# Antibody variants against a bacterial nucleotidyltransferase-domain protein: what each edit does

The target is a polymerase nucleotidyl transferase domain-containing protein from bacteria.

Target sequence: MAVKTLHTKDEILKLLEENREQIKEFGVSKLGLFGSYAKNEQTEESDMDFLVLFDEGQKNYDNLFHTAEYLESLFGCEVDVLTDKSISSWLKPYIDEHIVYVEFND

Starting antibody, heavy chain (HC) then light chain (LC), each numbered sequentially from 1: VH: EVQLVQSGAEVKKPGESLRISCKGSGYLFALKYIEWVRQMPGKGLEWMGDIDPANSDTNYSPSFQGHVTISADKSISTAYLQWSSLKASDTAMYYCARTKSRLRRGFDYWGQGTLVTVSS VL: DIVMTQTPLSLPVTPGEPASISCKSSQSVREFHKGRYFLTWYLQKPGQSPQLLIYWASNRASGVPDRFSGSGSGTDFTLKISRVEAEDVGVYYCQNNDPGSITFGQGTKLEIK

Backbone model:
């Protein structure tokens, strides 16, 4: 079994920017990194957590799956994806504390 | 490390109430669904229902709708399974498990189980 | 609700030989993406909690040996073990893991004969 690479926050953000054209193909307008990876507190057991925002009309299971599958391939670890409508008022402060965004609409 | 730790075994009589717990650690508790699964003695697994701890939205198996209550307190990373009036047929092992809510990659972490015995 | 039917219910196997477990559903399991189904497999070893083996019909979970493989589509799914080992003893469950309808199969007990 290969040892997983534990990406730092800055490495993740750099790779997202470098691959922005592919990510945009899924209708993604913005990604927010949050959770342990955004705080550089990740372990081998950590999921990489993203908030995904889509362009109008692009939010569907297929695009969400493609986004998650691509990010998992890019980073070599399991990712979890949330959409803006799945964030409750209770969860929002927790996410907002350390979330870092990459915007794909110029 | 990700863990789900359940409350201890219970011995109860028919008609009594009961609430058992499942405490998550090592991850952002509110980001994952907590699933409840019953296993009657010598039998298979039965999905009972789940909860999104972020907003307390619940889904119940038709077999368990109205028979149990699922709840969560995300401030202490804990989910609950509750009966208002136990029956002898509620004797079983009860597991909690977590899953990612969107792309459903299976129940990746399970609690150790809570044995509930209901007898007169 | 979707009914998941496993065959066989009991599966004695000689160590080193292959094993195959069928899971059939009463309705098509949702294909949420081409080739990806909400069909999941678990193993419950004696005295233990269940553990995840396969998700999305064919994806191995982390740490699962590559002798385990899943396949299938629509209503017909299969779990295969290419060479059974003593540690593979236990009860195998398939599951429809669609958020709209979550159900387990009745289980297949794998034993060494």
């Amino acid at each position: 079994m290969a040892v997983k690479t534990l990406h730092t926050k800055d490495e993740i953000l750099k790779l997202l920017e470098e691959n922005r054209e592919q990510i945009k193909e899924f209708g993604v307008s913005k990604l927010g990194l949050f959770g342990s990876y955004a705080k550089n507190e990740q372990t081998e057991e950590s999921d990489m957590d993203f908030l995904v925002l889509f362009d109008e009309g692009q939010k569907n299971y297929d695009n969400l799956f493609h986004t998650a599958e691509y990010l998992e391939s890019l980073f070599g670890c399991e990712v979890d994806v949330l959409t803006d409508k799945s964030i409750s008022s209770w969860l929002k402060p927790y996410i907002d504390e350390h979330i870092v965004y990459v915007e794909f609409n110029d | 490390e990700v863990q789900l730790v359940q409350s201890g075994a219970e011995v109860k009589k028919p008609g009594e109430s009961l609430r058992i717990s499942c405490k998550g650690s090592g991850y952002l508790f509110a980001l994952k669904y907590i699933e409840w699964v019953r296993q009657m003695p010598g039998k298979g697994l039965e999905w009972m229902g789940d909860i999104d701890p972020a907003n307390s939205d619940t889904n119940y198996s038709p077999s368990f709708q109205g028979h149990v209550t699922i709840s969560a307190d995300k401030s202490i990373s804990t989910a609950y399974l509750q009966w208002s009036s136990l029956k002898a047929s509620d004797t079983a092992m009860y597991y909690c498990a977590r899953t990612k809510s969107r792309l459903r990659r299976g129940f990746d972490y399970w609690g150790q189980g809570t044995l509930v015995t209901v007898s007169s | 609700d979707i009914v998941m039917t496993q065959t066989p219910l009991s599966l004695p196997v000689t160590p080193g030989e292959p094993a195959s477990i069928s899971c059939k559903s009463s309705q098509s399991v949702r294909e949420f993406h081409k080739g990806r189904y909400f069909l999941t497999w678990y193993l419950q070893k004696p005295g233990q909690s269940p553990q995840l083996l396969i998700y999305w019909a064919s994806n191995r979970a982390s740490g699962v040996p590559d002798r385990f493989s899943g396949s299938g589509s629509g209503t017909d799914f299969t779990l295969k073990i290419s060479r059974v080992e003593a540690e593979d003893v236990g009860v195998y469950y398939c599951q429809n893991n669609d958020p709209g309808s979550i159900t387990f199969g009745q289980g297949t007990k794998l034993e060494i004969k």

The structures are modelled, and every effect on binding described here comes from a computed interface score, not from an experiment.

## LC Glu31 to Lys

This variant changes one residue in CDR-L1, Glu31 to Lys, and is expected to be a weaker binder than the parent, which here is the starting antibody. The edit reverses a charge, from negative to positive. In the parent, Glu31 has no steady contact with the target, and the variant's complex is modelled too uncertainly to say where Lys31 ends up. The contacts therefore don't explain the drop. The parent stays as it was.

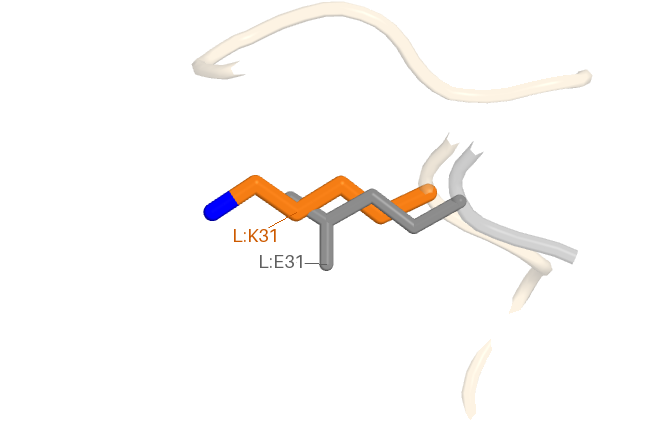
LC Glu31 to Lys, with the old side chain in gray and the new one in orange; no target residue, which would be blue, is close enough to be drawn. The close-ups each come from a single predicted structure, whose polar contacts are dashed; the text counts only contacts that most of the models share.

## HC Lys100 to Phe with LC Tyr55 to Asp

This variant joins an edit in CDR-H3, HC Lys100 to Phe, with one in the light-chain framework, LC Tyr55 to Asp. It comes out far behind the parent in the prediction. In the parent, Lys100 forms salt bridges with the target's Asp47 and Glu78 and packs against Asp80, while Tyr55 sits only at the edge of Glu78. No reliable placement is available for either new side chain. A likely reason is charge: Phe gives up a positive charge among acidic residues, and Asp brings a negative one close to Glu78. The two edits came together, so their shares can't be separated. Neither is kept.

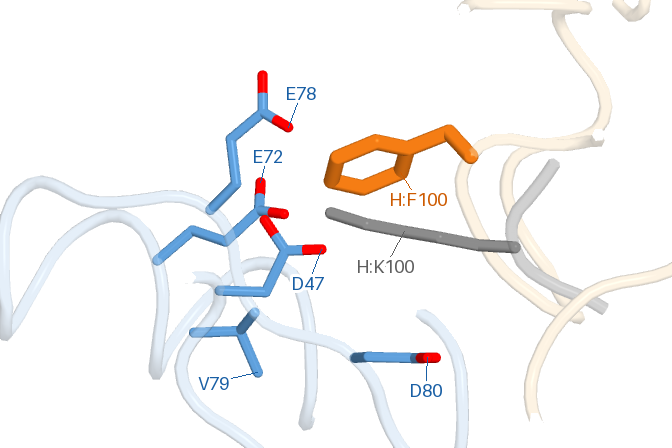
HC Lys100 to Phe, drawn with the target's Asp47, Glu72, Glu78, Val79 and Asp80.

## HC Arg105 to His with LC Arg30 to Tyr and LC Trp56 to Tyr

Three edits are combined here: HC Arg105 to His in CDR-H3, LC Arg30 to Tyr in CDR-L1 and LC Trp56 to Tyr in CDR-L2. Computed binding goes down sharply. The parent's Arg105 has a salt bridge with the target's Glu72 and a hydrogen bond to the backbone of Val79. Trp56 packs against Phe65, and Arg30 makes only marginal contact with Tyr61. The model doesn't settle on a trustworthy position for the replacements. Perhaps His, which is often uncharged, is a poorer partner for Glu72 than Arg, but the trial can't say which of the three edits matters most. The parent is unchanged.

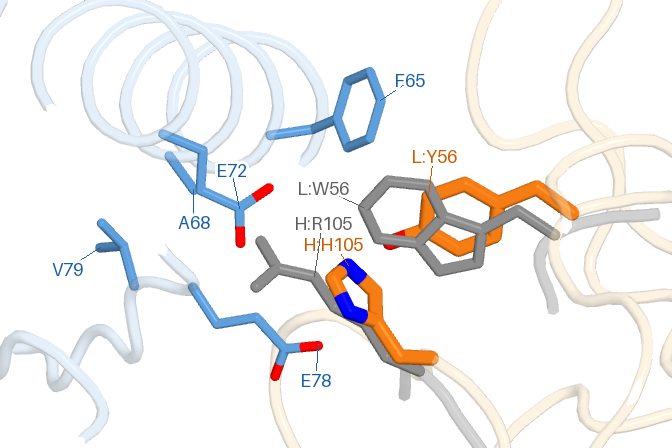
HC Arg105 to His and LC Trp56 to Tyr, drawn with the target's Phe65, Ala68, Glu72, Glu78 and Val79.

## LC Phe32 to Tyr

A single edit in CDR-L1, LC Phe32 to Tyr, is predicted to be damaging. Phe32 packs against two aromatic residues of the target, Tyr61 and Phe65. Tyr keeps the ring and adds a hydroxyl group, so the likely problem is extra polarity at a greasy contact. That remains a guess, because the variant's own contacts can't be read with confidence. Phe32 stays in the parent.

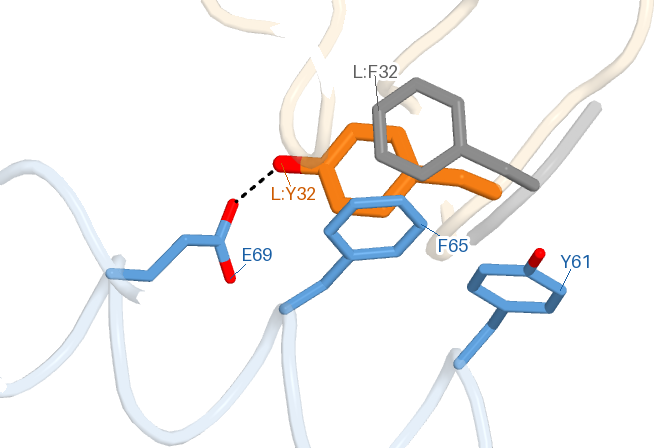
LC Phe32 to Tyr, drawn with the target's Tyr61, Phe65 and Glu69.

## HC Asn55 to Asp with HC Arg102 to Glu

This variant carries HC Asn55 to Asp in CDR-H2 and HC Arg102 to Glu in CDR-H3. The pair is predicted to be tolerated, with binding about level with the parent. Asn55 has only a marginal contact with the target's Ser88, and Asp55 has no steady one. Arg102 packs against Leu64 and Val81 and hydrogen-bonds to Ser86; Glu102 gives up that packing but hydrogen-bonds to both Thr83 and Ser86. Elsewhere, the hydrogen bond from HC Glu1's backbone to Glu45 disappears, as does the one from HC Arg105 to the backbone of Val79. New polar contacts may offset what is lost, which would suggest that position 102 doesn't depend on a positive charge. With no gain, the edits are not carried forward.

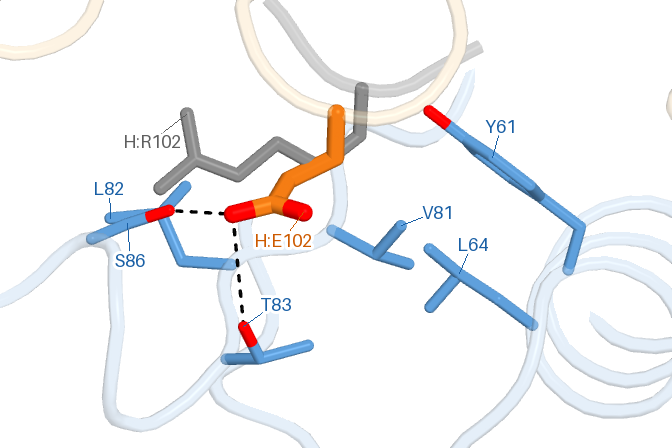
HC Arg102 to Glu, drawn with the target's Tyr61, Leu64, Val81, Leu82, Thr83 and Ser86.

## HC Lys100 to Arg with HC Arg102 to Pro and HC Arg105 to Asn

Three CDR-H3 residues change at once: HC Lys100 to Arg, HC Arg102 to Pro and HC Arg105 to Asn. The variant is predicted to bind more weakly than the parent. In the parent, Lys100 pairs with the target's Asp47 and Glu78, Arg102 packs against Leu64 and Val81 and hydrogen-bonds to Ser86, and Arg105 pairs with Glu72. The new contacts are too uncertain to compare. Arg100 keeps its positive charge, so charge loss can't be the objection there. Asn105 does lose its charge beside Glu72, which may contribute. No single edit can be blamed, and all three are dropped.

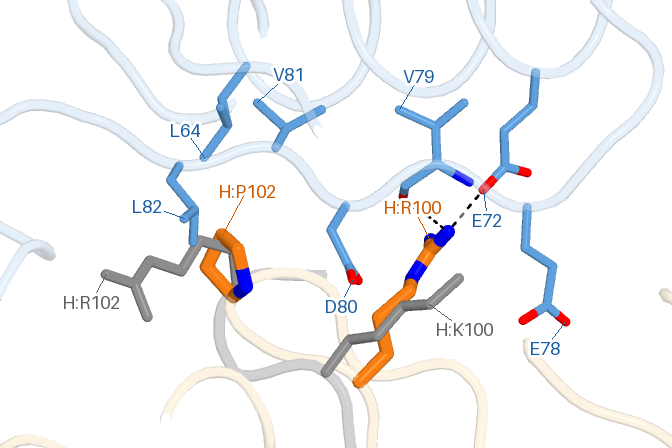
HC Lys100 to Arg and HC Arg102 to Pro, drawn with the target's Leu64, Glu72, Glu78, Val79, Asp80, Val81 and Leu82.

## HC Arg98 to Gly

One residue at the start of CDR-H3 changes, HC Arg98 to Gly, and this variant is expected to be a much weaker binder. That is a large effect for a residue whose modelled contact with the target's Asp47 is only slight. Gly removes the whole side chain and its positive charge, so a lost attraction to Asp47 is a reasonable inference. The contacts alone don't account for the size of the drop, and the variant's pose is unreliable. Arg98 is retained.

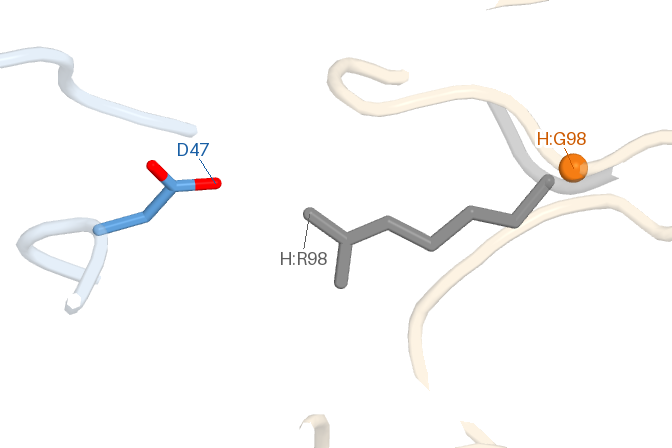
HC Arg98 to Gly, drawn with the target's Asp47.

## HC Leu28 to Met with HC Leu103 to Ile and HC Tyr109 to Gly

The edits here are HC Leu28 to Met in CDR-H1, and HC Leu103 to Ile and HC Tyr109 to Gly in CDR-H3. Together they come out behind the parent in the prediction. Leu28 packs against the target's Tyr94, and Leu103 against Tyr61 and Phe65. Tyr109 has no steady target contact. Met and Ile are both still hydrophobic, so loss of greasy character doesn't explain the result. Side-chain shape or the removal of Tyr109 could be involved, but with three edits and no dependable pose the cause stays open. The parent is kept.

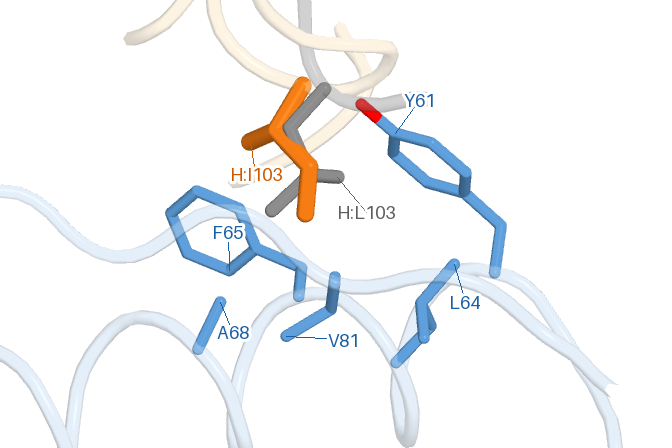
HC Leu103 to Ile, drawn with the target's Tyr61, Leu64, Phe65, Ala68 and Val81.

## HC Leu31 to Ile with HC Arg102 to Met

This variant pairs HC Leu31 to Ile in CDR-H1 with HC Arg102 to Met in CDR-H3, and it is predicted to bind more tightly than the parent. Ile31 still packs against the target's Phe34 and Leu91, and now reaches Leu82 as well. Met102 gives up Arg102's hydrogen bond to Ser86 and its packing on Val81, but keeps Leu64 and adds Thr83. Two other contacts disappear: HC Arg105's hydrogen bond to the backbone of Val79, and LC Phe32's packing on Phe65. The gain probably reflects uncharged, greasy side chains suiting this hydrophobic part of the target, though the two edits aren't separated. Both are carried forward into the new parent.

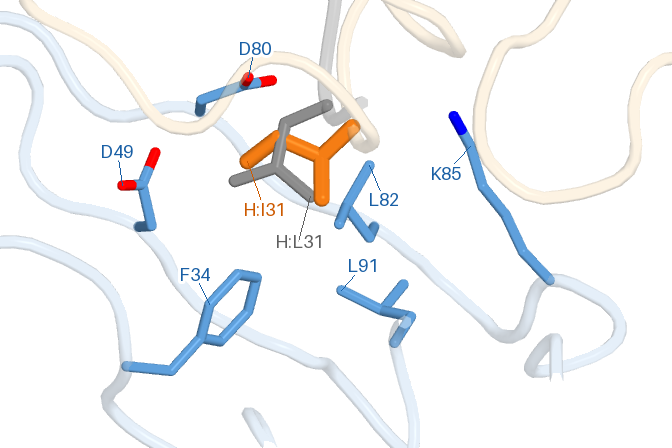
HC Leu31 to Ile, drawn with the target's Phe34, Asp49, Asp80, Leu82, Lys85 and Leu91.

## HC Gly26 to His with LC Arg36 to Lys and LC Phe38 to Tyr

HC Gly26 to His in CDR-H1 is combined with LC Arg36 to Lys and LC Phe38 to Tyr, both in CDR-L1. Computed binding goes up relative to the parent. The contacts give little hint why. Position 26 has no steady target contact before or after, Lys36 packs against the target's Phe65 just as Arg36 does, and Tyr38 loses the packing that Phe38 has on Tyr61. Lys36 also keeps the positive charge, so that swap is a conservative one. Which edit helps is unknown, and all three join the parent.

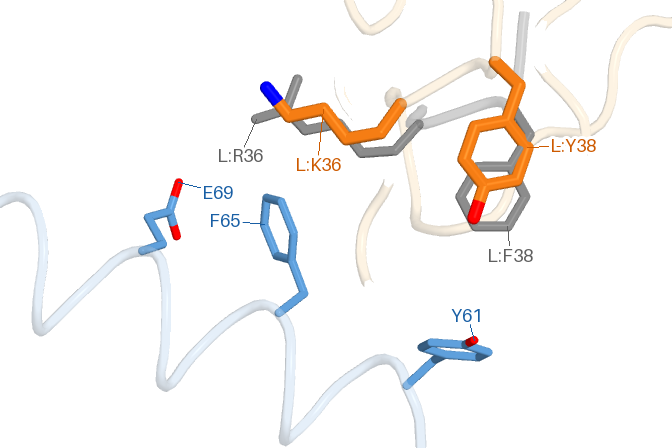
LC Arg36 to Lys and LC Phe38 to Tyr, drawn with the target's Tyr61, Phe65 and Glu69.

## HC Ser101 to Arg

A lone CDR-H3 edit, HC Ser101 to Arg, is predicted to be advantageous. Ser101 only grazes the target's Leu82, whereas Arg101 packs against it. Nearby contacts fill in too: HC Ala54 packs on Leu91, and HC Met102 and HC Leu103 both pack on Val81. In exchange, the backbone hydrogen bonds from HC Glu1 and HC Val2 to Glu45 are lost. The simplest inference is size, since the longer side chain covers more of Leu82 than Ser can. Because this edit stands alone, the predicted gain belongs to it. Arg101 is carried forward.

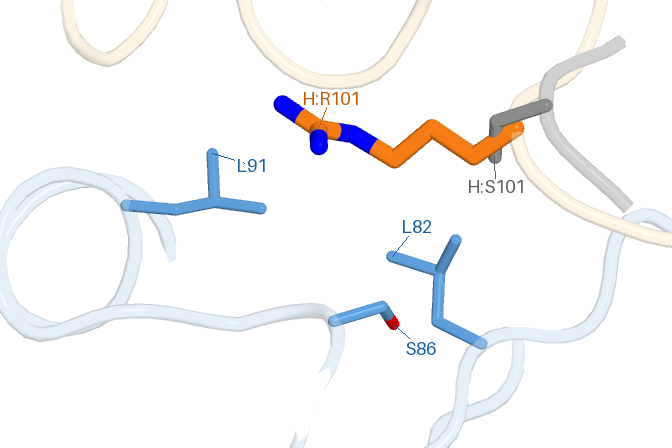
HC Ser101 to Arg, drawn with the target's Leu82, Ser86 and Leu91.

## HC Ile31 to Thr with LC Phe32 to Ser

Here HC Ile31 to Thr in CDR-H1 is joined by LC Phe32 to Ser in CDR-L1, and the variant is expected to be a weaker binder than the parent. Ile31 packs against the target's Phe34 and Leu91; Thr31 packs on Tyr94 instead. Phe32 packs on Phe65, while Ser32 packs on Tyr61 and forms a backbone hydrogen bond to it. HC Lys32 trades its salt bridge with Asp47 for one with Asp49, HC Lys100 loses its hydrogen bond to the backbone of Val79, and HC Met102 leaves Tyr61. HC Asp108 also comes near Asp47, a like charge. Both edits replace a greasy side chain with a smaller, more polar one, which likely suits these hydrophobic surroundings less well. The parent keeps Ile31 and Phe32.

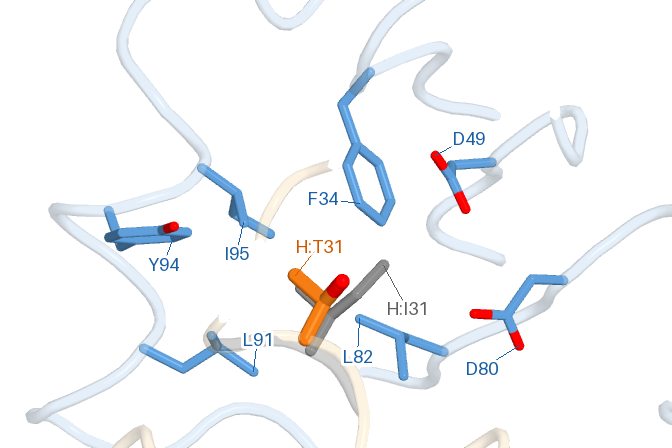
HC Ile31 to Thr, drawn with the target's Phe34, Asp49, Asp80, Leu82, Leu91, Tyr94 and Ile95.

## HC Lys32 to Gly

With HC Lys32 to Gly, a single CDR-H1 edit, computed binding goes down by a large margin. Lys32 forms salt bridges with the target's Asp47 and Asp80, and Gly32 has no steady contact at all. Some neighbours shift: HC Leu28 moves from Phe34 to Leu91, HC Lys74 packs on Trp90 and HC Arg101 on Ser86, while HC Ala30 leaves Tyr94 and HC Ala54 leaves Leu91. These gains evidently don't compensate in the prediction. The probable reason is the loss of a positive charge facing two acidic residues. Lys32 remains.

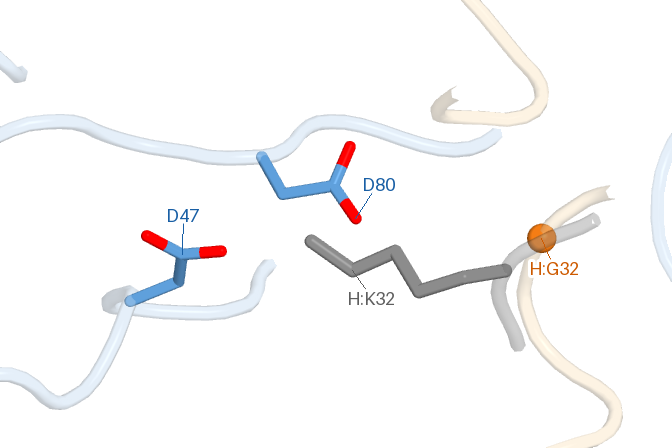
HC Lys32 to Gly, drawn with the target's Asp47 and Asp80.

## HC Phe29 to Val with LC Ser62 to Thr

This variant combines HC Phe29 to Val in CDR-H1 with LC Ser62 to Thr in CDR-L2, and it is predicted to bind far more weakly than the parent. Neither position has a steady target contact before or after the change, so any effect must be indirect. HC Leu28 loses the target's Phe34, HC Ile31 loses Leu91, and HC Lys100 loses its hydrogen bond to the backbone of Val79. HC Tyr27 picks up packing on Gly35, and HC Lys32 a salt bridge with Asp49. Val is smaller than Phe, so CDR-H1 may be less well supported, but the pairing leaves that unproven. Neither edit is kept.

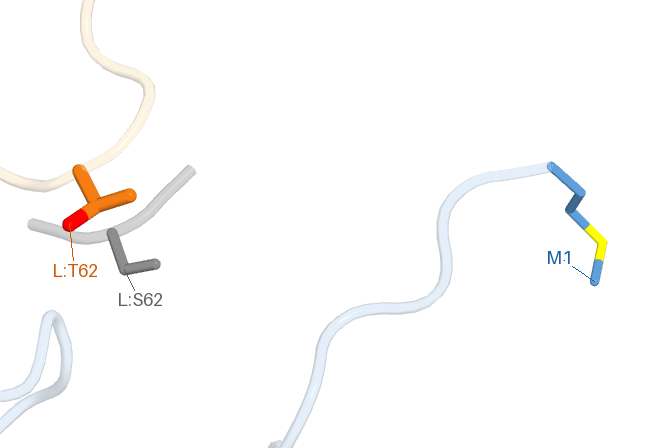
LC Ser62 to Thr, drawn with the target's Met1.

## LC His33 to Trp

The single CDR-L1 edit LC His33 to Trp is predicted to be severely damaging. His33 hydrogen-bonds to the target's Asp62 and packs against Asp62, Phe65 and His66. Trp33 keeps all three packing contacts but not the hydrogen bond. Further away, HC Lys100 loses its hydrogen bond to the backbone of Val79, HC Met102 leaves Tyr61 and Leu64, and HC Asp108 comes near Asp47, a like charge. The larger Trp may disturb its surroundings as well as losing the polar contact. His33 stays in the parent.

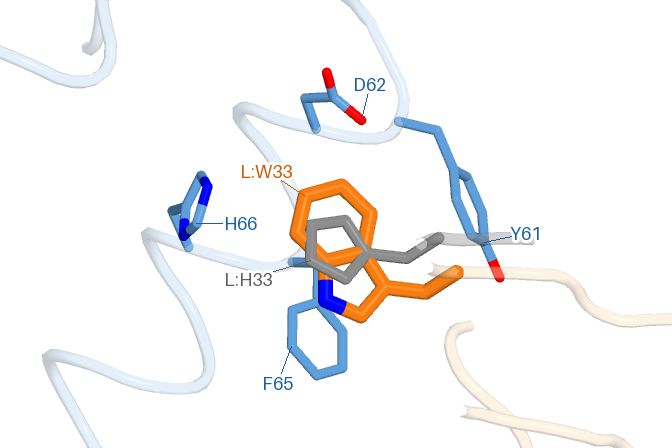
LC His33 to Trp, drawn with the target's Tyr61, Asp62, Phe65 and His66.

## HC Leu103 to Ser

HC Leu103 to Ser, a single edit in CDR-H3, leaves the variant far behind the parent in the prediction. Leu103 packs against the target's Tyr61, Leu64 and Val81. Ser is smaller and polar, so it probably can't fill the same greasy contact, although the model gives no dependable view of where it sits. The parent keeps Leu103.

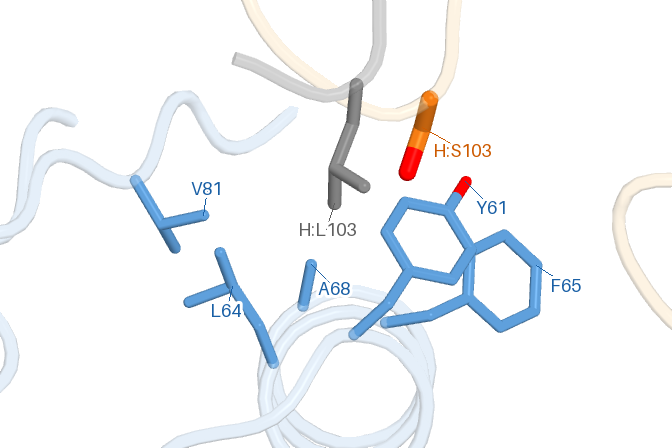
HC Leu103 to Ser, drawn with the target's Tyr61, Leu64, Phe65, Ala68 and Val81.

## The best design

The best predicted design is the HC Ser101 to Arg variant. It also carries HC Gly26 to His, HC Leu31 to Ile, HC Arg102 to Met, LC Arg36 to Lys and LC Phe38 to Tyr. It is predicted to bind far more tightly than the starting antibody, and its modelled interface is held with moderate confidence.

Final antibody, HC then LC: VH: EVQLVQSGAEVKKPGESLRISCKGSHYLFAIKYIEWVRQMPGKGLEWMGDIDPANSDTNYSPSFQGHVTISADKSISTAYLQWSSLKASDTAMYYCARTKRMLRRGFDYWGQGTLVTVSS VL: DIVMTQTPLSLPVTPGEPASISCKSSQSVREFHKGKYYLTWYLQKPGQSPQLLIYWASNRASGVPDRFSGSGSGTDFTLKISRVEAEDVGVYYCQNNDPGSITFGQGTKLEIK

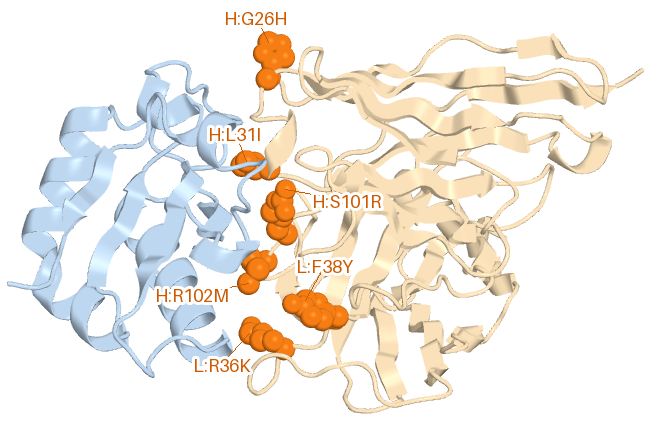
The whole final complex, with the target in pale blue, the binder in pale orange, and the side chains that differ from the start as orange spheres.

## What this target wants from a binder

The predictions favor positive charge facing the target's acidic residues. HC Lys32 sits by Asp47 and Asp80, and HC Arg98 by Asp47; replacing either with Gly alone is predicted to cost a great deal. HC Lys100, near Asp47, Glu78 and Asp80, and HC Arg105, near Glu72 and Glu78, fit the same pattern, but they were only changed alongside other residues. Even Arg at position 100 appears only in a losing combination.

Greasy side chains are favored against Tyr61, Leu64, Phe65 and Val81. HC Leu103 is the clearest case, since Ser alone is strongly unfavorable there. LC Phe32 also looks best left as Phe: Tyr alone is predicted to weaken binding, and Ser does no better in a pair. At HC position 31, Ile appears in a winning pair and Thr in a losing one, which points towards a hydrophobic residue beside Phe34 and Leu91.

HC position 102 is more permissive. Met is in a winning pair, Glu in a level one and Pro in a losing trio. At HC position 101, a long Arg over Leu82 is favored over Ser, on the evidence of a single edit. LC His33 is best kept for its polar contact with Asp62, as Trp is predicted to be costly despite similar packing.

The predictions advise against removing positive charge near the acidic residues, putting small polar residues into the greasy contacts, and assuming that a position without target contact is free to change. LC Glu31 has no steady contact, yet changing it to Lys is still predicted to weaken binding.